The starting design is a 66-residue minibinder whose two helices lie against a putative phosphoglycolate phosphatase from Eubacteriales bacteria. All structures and outcomes here come from computational prediction, and real binding may differ.

Target: MEKTIIVHDESSLMEASTAAGSPECFIFDLDGTLVNTIQDLGLACDYLLKEHGIKPKWSMDDYKAFVGNGAKLLVQRAFENKLSTEELESAYARFKVVYDKIKFDHAHVYPEMAEVVRALKNAGKKLVVCTNKPDLSAKGMVFELFGRNVFDVVQGALDSKPKKPDPQVPAEILKELYIQAENAVWIGDSNVDIESAHNLGCLGIGVTWGFRPAQNLLSAGADIIINNPEDILKIFKIDIDNI

Starting design: EETREEWMREYLERMAAQLARMIRAFARNRGELSPEERESWLREIRSYAAYLMKAAARYRRYLRRQ

In silico complex, binder last:
Amino acid sequence: MEKTIIVHDESSLMEASTAAGSPECFIFDLDGTLVNTIQDLGLACDYLLKEHGIKPKWSMDDYKAFVGNGAKLLVQRAFENKLSTEELESAYARFKVVYDKIKFDHAHVYPEMAEVVRALKNAGKKLVVCTNKPDLSAKGMVFELFGRNVFDVVQGALDSKPKKPDPQVPAEILKELYIQAENAVWIGDSNVDIESAHNLGCLGIGVTWGFRPAQNLLSAGADIIINNPEDILKIFKIDIDNI
Amino acid sequence: EETREEWMREYLERMAAQLARMIRAFARNRGELSPEERESWLREIRSYAAYLMKAAARYRRYLRRQ
Repeated sequence: MEKTIIVHDESSLMEASTAAGSPECFIFDLDGTLVNTIQDLGLACDYLLKEHGIKPKWSMDDYKAFVGNGAKLLVQRAFENKLSTEELESAYARFKVVYDKIKFDHAHVYPEMAEVVRALKNAGKKLVVCTNKPDLSAKGMVFELFGRNVFDVVQGALDSKPKKPDPQVPAEILKELYIQAENAVWIGDSNVDIESAHNLGCLGIGVTWGFRPAQNLLSAGADIIINNPEDILKIFKIDIDNI
Repeated sequence: EETREEWMREYLERMAAQLARMIRAFARNRGELSPEERESWLREIRSYAAYLMKAAARYRRYLRRQ
């Protein structure tokens, strides 16, 4: 099996640069990669628990383990998988209302990520957000926190389409952009992103600043693991001051 | 097409707005937070403020080079 390149010094950086090449397209996850959303997601779940007479018991680290497979599963996990199908639909509907009201209370772009994204754009790269977050919420968040006209495509989850790690949605995006999967790179903070990258046929870069521990990325077979957003620009030889 | 100066200014404004939202959320919830939770929220606010100051310093350096 190919060994994961963990970037921590000049030598491993050069190895990562060689492996990564010069892709045309960068696909990013949202929650835990571009934007730290955990506080607002956790608080929305805590509110639902309280409404149901349940004392909140999850730390933000616990909630980090619940996020990544869609908001409905996040809600079910917060309720210890004890909700019936009907109860889950009701709780999920309520979650969307609560979260929509508070989703910007703590949400913030990870340090340096806005500059990284801007530098990639100025270098002529295509920029894509692909997330299991509901589509309207994802678009609203990206536009509010990054501005319009930064990402070429922002795509969240639609009820009519499969979620990550199914490759259908990202494959459709690459087709519309006329980009081959081998000329794209996927950047994300969980096994779902690494699996998505490999199912799509592109390199998967795992980031450690988000929700899942490095072991989750390693176990998923991440091609490269990085600890700082600026490592993205270093791997692809783009100057961070080129904004 | 957005200029570098326009982008930097708008980005600083978005960051300042977000910092304000974090502070208001803390004020709204303070009475229900444990001491440990208060410290965690304040640490996030301070970290974001430090990042804003770093971004502002970069913008000032850009202006000096013009």

The binder's first helix runs from the target's Ile243 and Arg118, past Glu144, to the loop spanning Phe104 to His108. The second helix returns over the target's His106, His108, Pro111 and Glu115. Each trial alters the incumbent, the best design so far, and substitutions always name binder residues.

Trial 1 is Trp7→Phe/Arg14→Gln/Glu44→Asn. Trp7 rests against the target's Ala114, Glu115, Arg118 and Ile243, while Arg14 and Glu44 only graze the surface. The prediction is that this greatly weakens binding. No reliable pose emerges, so the cost cannot be assigned, though a smaller ring may cover Trp7's patch poorly.

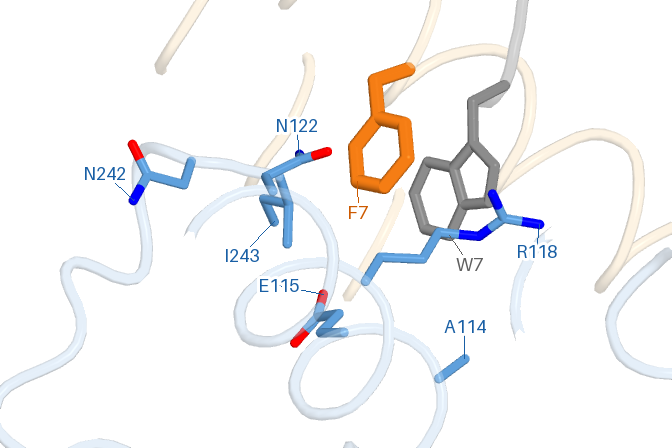
Trp7→Phe near the target's Ala114, Glu115, Arg118 and Ile243, with the old side chain gray, the new one orange and target residues blue. Only one of the repeated predictions is pictured each time, with dashes for its possible hydrogen bonds; the text goes by what most predictions agree on, which may be fewer bonds.

Trial 2, Arg4→Ser/Tyr48→Phe, changes residues lying against the target's Ile243 and His108, respectively. It is likely a setback. Ser4 trades packing for a hydrogen bond to Ile243's backbone, and Phe48 still meets His108. These contacts offer no clear explanation.

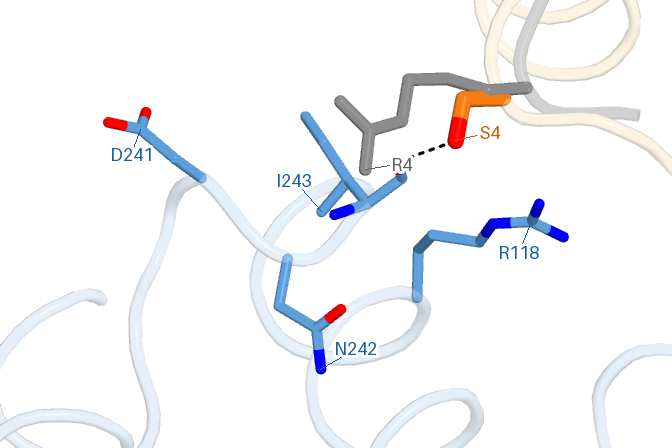
Arg4→Ser beside the target's Asp241 and Ile243.

Trial 3 is Glu32→Arg/Tyr48→Asn. Glu32 brushes the target's Lys50, and Tyr48 leans on its His108. Predicted affinity turns out lower. Asn48 keeps the contact with a smaller side chain, while Arg32 puts positive charge near Lys50, a plausible source of repulsion.

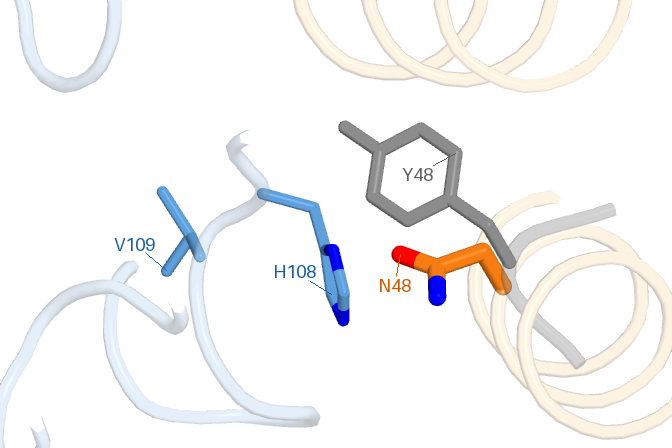
Tyr48→Asn beside the target's His108 and Val109.

Trial 4 is Glu32→Asp/Tyr51→Phe/Arg58→Ile. Besides shortening the peripheral Glu32, it removes Tyr51's hydrogen bond and Arg58's salt bridge, both to the target's Glu115. If tested, it should come out far behind the incumbent. The model cannot place the binder with confidence, perhaps because Glu115 loses its polar partners.

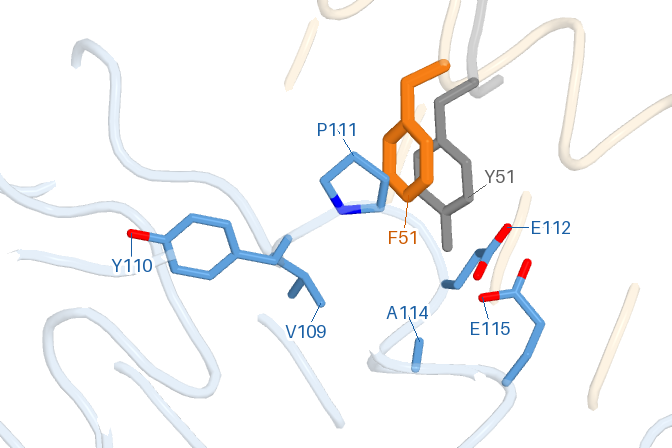
Tyr51→Phe near the target's Pro111 and Glu115.

Trial 5, Trp7→Gln/Glu44→Asp/Tyr51→Leu, replaces the aromatics over the target's Ala114 and Pro111, along with the lightly engaged Glu44. The expectation is much weaker binding. Gln7 finds no lasting contact, Leu51 touches the target's Pro111 and Glu115 without a hydrogen bond, and binder Glu2 loses its salt bridge to Arg118. Giving up both broad rings probably costs too much buried surface.

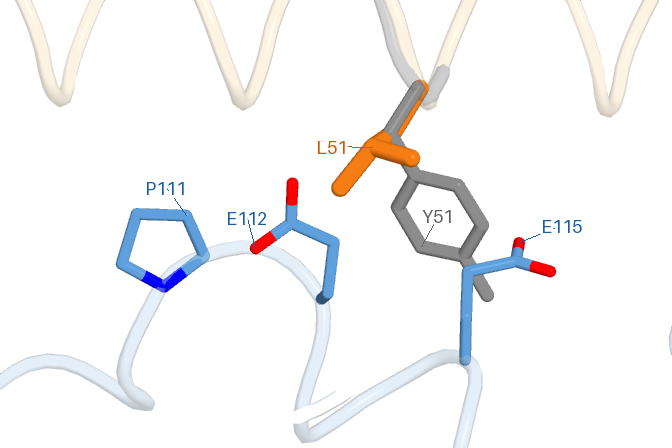
Tyr51→Leu by the target's Pro111 and Glu115, with the old binder laid onto the new pose.

Trial 6 is Tyr11→Phe/Arg14→Gln/Arg21→Leu. Tyr11 touches the target's Ala114, Arg14 skims its Glu144 to Gly147 stretch, and Arg21 lies on Phe104 and pairs with Glu144. This is likely a major setback. The pose becomes uncertain, possibly because both positive charges near the acidic Glu144 are gone.

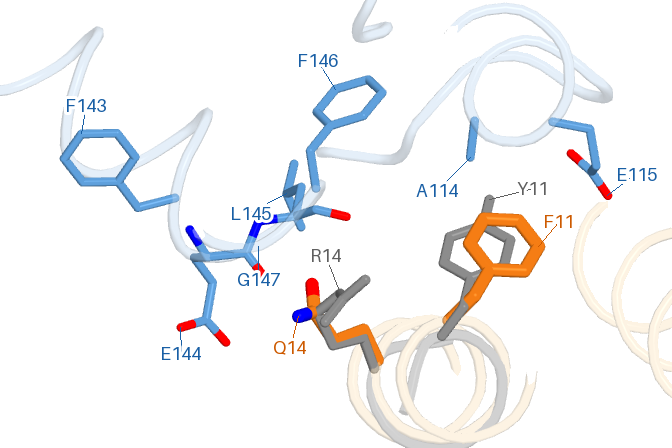
Tyr11→Phe/Arg14→Gln near the target's Ala114 and Glu144 to Gly147, with the variant laid onto the earlier pose.

Trial 7 is Glu2→Gln/Ala17→Arg. Glu2 forms a salt bridge with the target's Arg118, and Ala17 has no stable contact. Computed affinity turns out higher, making this the incumbent. Gln2 hydrogen-bonds to Arg118 through both backbone and side chain, and Arg17 reaches the target's Glu144. A salt bridge from an idle position plausibly helps, though neither substitution is tried alone.

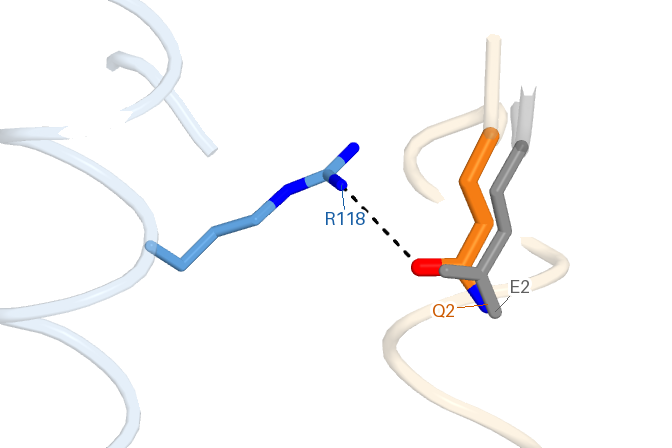
Glu2→Gln beside the target's Arg118.

Trial 8 is Glu1→Met/Arg4→Glu/Tyr11→Asp. Glu1 is free, while in this incumbent Arg4 hydrogen-bonds to the backbone of the target's Asp241 and Tyr11 to its Glu115. In a test, it should trail the incumbent by a wide margin. Glu4 drops the backbone bond, and Asp11 sits close to Glu115. The added acids probably suit these acidic surroundings badly.

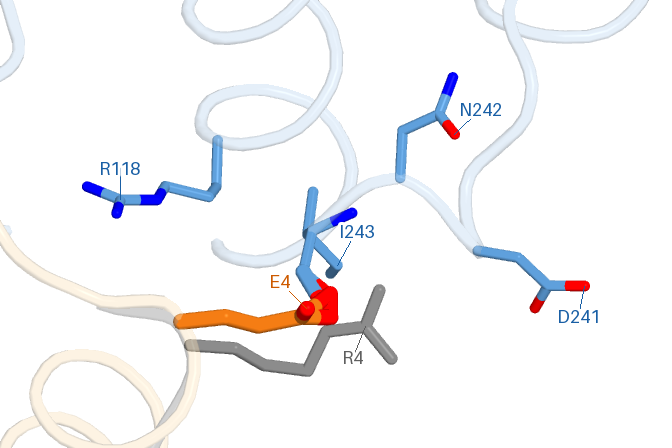
Arg4→Glu beside the target's Asp241 and Ile243.

Trial 9, Arg14→Tyr/Arg17→Leu, removes one arginine now resting on the target's Leu145 and Phe146 and another paired with its Glu144. The prediction is sharply weakened binding. No dependable pose remains, suggesting that greasy side chains cannot replace positive charge here.

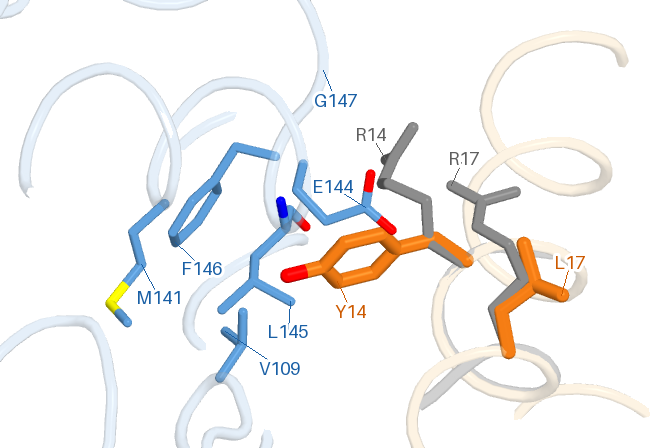
Arg14→Tyr/Arg17→Leu near the target's Glu144 to Gly147, with the variant laid onto the earlier pose.

Trial 10 is Tyr11→Asn/Trp41→Arg/Tyr51→Trp. Both tyrosines hydrogen-bond to the target's Glu115, Tyr51 also covers its Pro111, and Trp41 lies on its Leu43 and His106. This is likely an improvement, and it becomes the incumbent, retaining Gln2 and Arg17. Asn11 makes only glancing contact, Arg41 lies along the target's Gln39 and hydrogen-bonds to His106, and Trp51 covers Pro111 and Glu112. The larger ring and new polar contact may outweigh the lost tyrosine bonds.

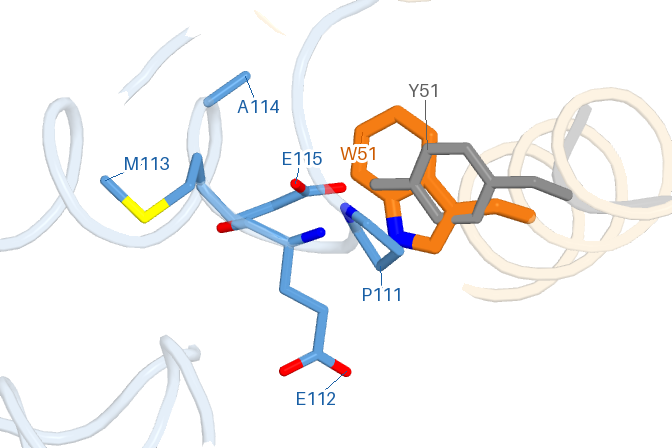
Tyr51→Trp over the target's Pro111 and Glu112.

Trial 11 is Arg4→Pro/Arg21→Met. Arg4 holds the backbone of the target's Asp241, and Arg21 bridges its Phe104 and Glu144. Modelled affinity turns out much lower. Pro4 keeps only Ile243, Met21 shifts to the target's Asp105, and binder Arg17 also releases Glu144. Leaving that acid unpaired is a likely cost.

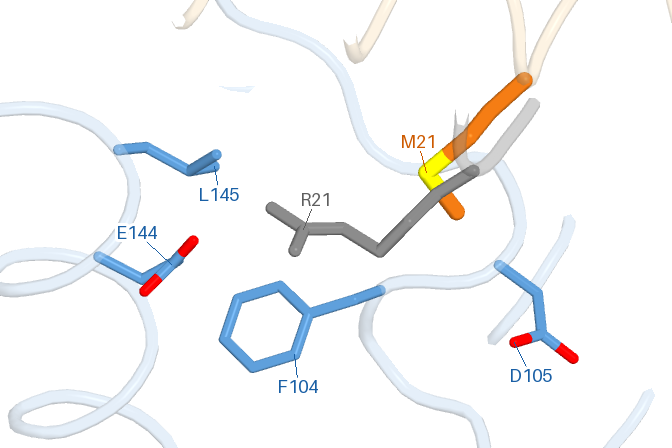
Arg21→Met near the target's Phe104, Asp105 and Glu144.

Trial 12, Arg17→Tyr/Arg28→His/Arg41→Glu, replaces arginines bonded to the target's Glu144, Asp105 and His106, respectively. If tested, it should come out behind the incumbent. Glu41 hydrogen-bonds to the target's Gln39 and His106, but Tyr17 scarcely reaches Glu144 and His28 disengages. The lost salt bridges seem the likelier cause.

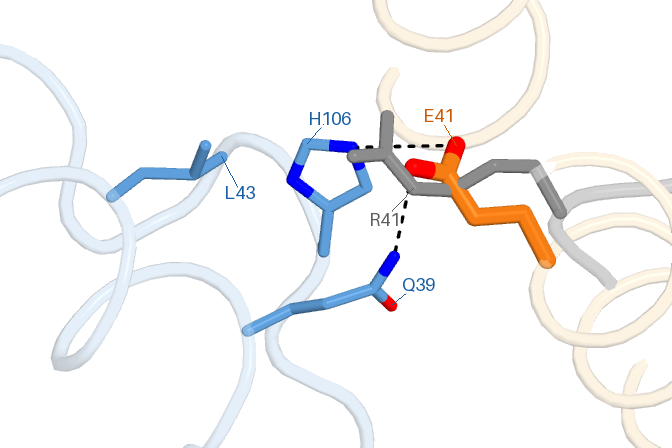
Arg41→Glu beside the target's Gln39 and His106.

Trial 13 is Gln2→Ala/Met8→Arg/Gln18→Leu. Gln2 holds the target's Arg118, Met8 touches its Ile243, and Gln18 hydrogen-bonds to the backbone of its Phe104 and Ala107. Binding is expected to weaken greatly. Arg8 gains a bond to Asp241's backbone, but Ala2 lets go and Leu18 retains only the target's Leu145. Leucine cannot satisfy the loop's backbone, which may loosen the central helix.

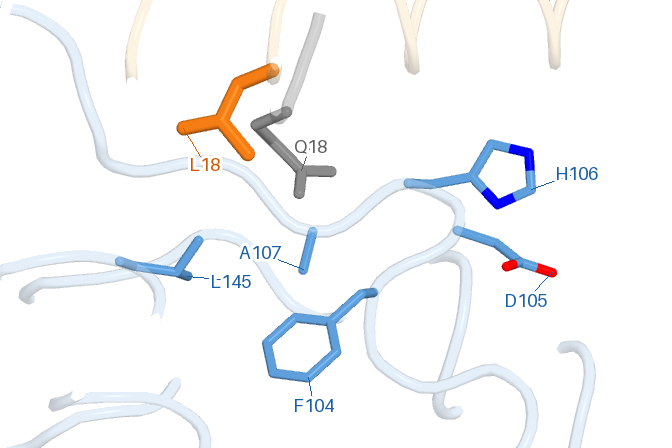
Gln18→Leu among the target's Phe104, Ala107 and Leu145.

Trial 14 is Arg14→Lys/Ala25→Thr/Tyr48→Ser. Arg14 now hydrogen-bonds to the backbone of the target's Leu145 and Phe146, Ala25 touches its Asp105, and Tyr48 its His108. This is likely a large setback. Lys14 loses those bonds, Thr25 moves to the target's His106, and Ser48 leaves His108. Charge alone may not replace arginine's branched hydrogen-bonding tip.

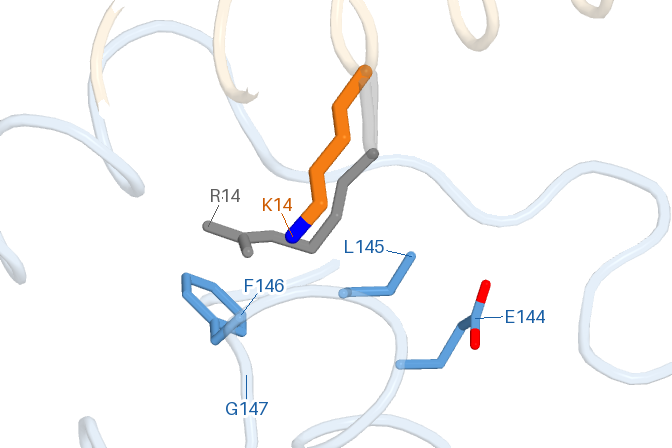
Arg14→Lys beside the target's Leu145 and Phe146.

Trial 15, Gln18→Met/Tyr48→His, changes the residues bonded to the target's Phe104 and Ala107 backbone and resting on its His108. Predicted affinity turns out lower. Met18 nestles against the target's His108, Val109 and Leu145, while His48 makes only faint contact. Extra packing apparently fails to repay the lost hydrogen bonds and tyrosine ring.

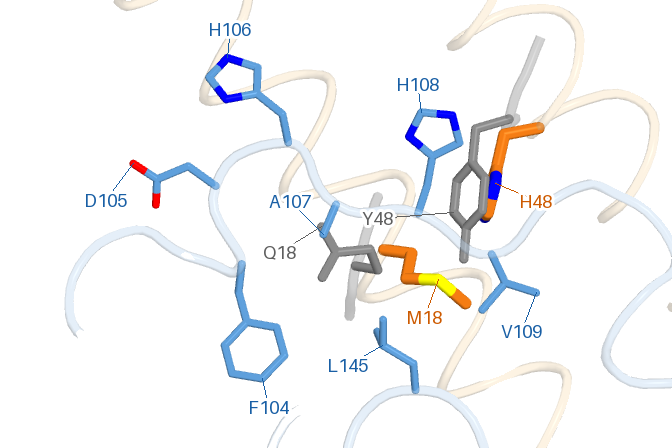
Gln18→Met/Tyr48→His around the target's Phe104 to Val109 and Leu145.

Trial 16 is Arg4→Lys/Arg14→Ala. Both arginines bond to target backbone, the first at Asp241 and the second at Leu145 and Phe146. In a test, it should fall far behind the incumbent. Lys4 preserves its predecessor's contacts, whereas Ala14 makes none that last and binder Gln18 loses its bond to Phe104. Position 14 is therefore the stronger suspect.

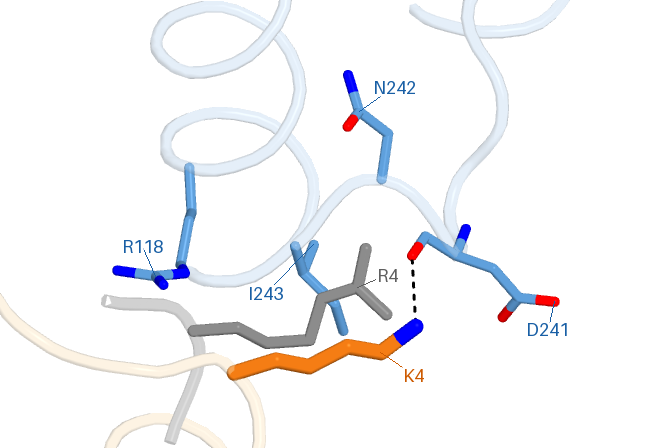
Arg4→Lys beside the target's Asp241 and Ile243.

Trial 17 is Arg14→Ser/Arg28→His/Arg58→Met. Arg14 grips the target's Leu145 and Phe146, Arg28 pairs with its Asp105, and Arg58 with its Glu115 and Asp241. The prediction is far weaker binding. None of the replacements engages firmly, and binder Arg17 and Gln18 lose their polar contacts too, suggesting that these anchors support one another.

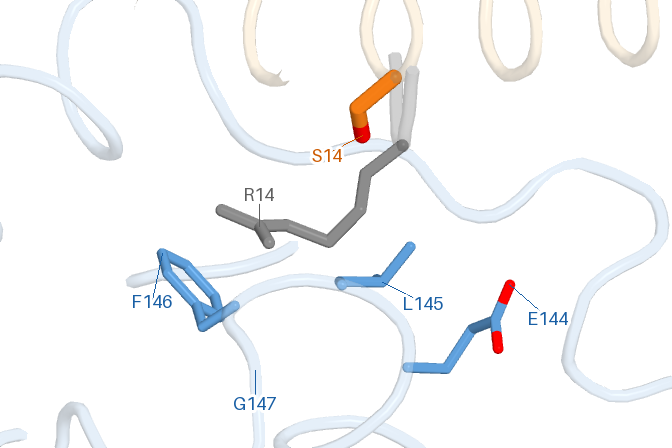
Arg14→Ser beside the target's Glu144 to Gly147.

Trial 18 is Arg4→Gln/Ala25→Thr/Glu44→Asn. Arg4 contacts the target's Asp241 and Ile243, Ala25 its Asp105, and Glu44 brushes its His108. This is likely a wash, and the incumbent stays. Gln4 hydrogen-bonds to the target's Arg118 and Asn122, Thr25 bonds to Asp105's backbone, and Asn44 settles on His108. These gains may offset losses that include binder Arg28's salt bridge.

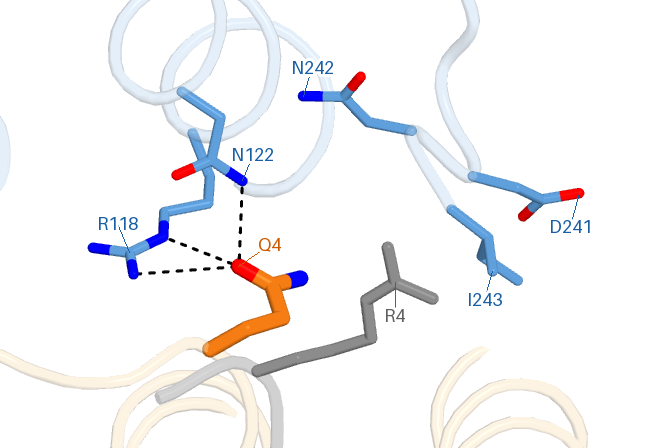
Arg4→Gln near the target's Arg118, Asn122 and Asp241.

The best design is that of trial 10, carrying Glu2→Gln/Tyr11→Asn/Ala17→Arg/Trp41→Arg/Tyr51→Trp. It has a confidently modelled interface and is predicted to bind far better than the start.

Final design: EQTREEWMRENLERMARQLARMIRAFARNRGELSPEERESRLREIRSYAAWLMKAAARYRRYLRRQ

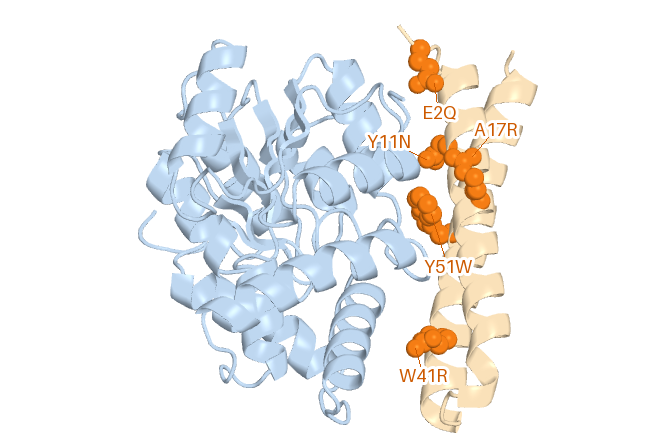
The final complex, with the target pale blue, the binder pale orange and side chains that differ from the start as orange spheres.

The predictions favor a polar core on the binder's first helix: Arg14 against the backbone of the target's Leu145 and Phe146, Arg17 and Arg21 at its Glu144, and Gln18 bonded to its Phe104 and Ala107 backbone. Every variant lacking Arg14 fares far worse, although each also carries other substitutions.

Around this core, they favor large aromatics, with binder Trp7 over the target's Ala114 and Arg118, Tyr48 on His108 and Trp51 on Pro111. Binder Arg58 suits the target's Glu115 and Asp241, and Gln2 and Arg41 supply hydrogen bonds to Arg118 and His106. Binder positions 4, 25 and 44 appear to have some latitude. The changes to avoid are shrinking the aromatic anchors, putting hydrophobic side chains in the polar core, and placing like charges near the target's Glu115, Asp241 or Lys50.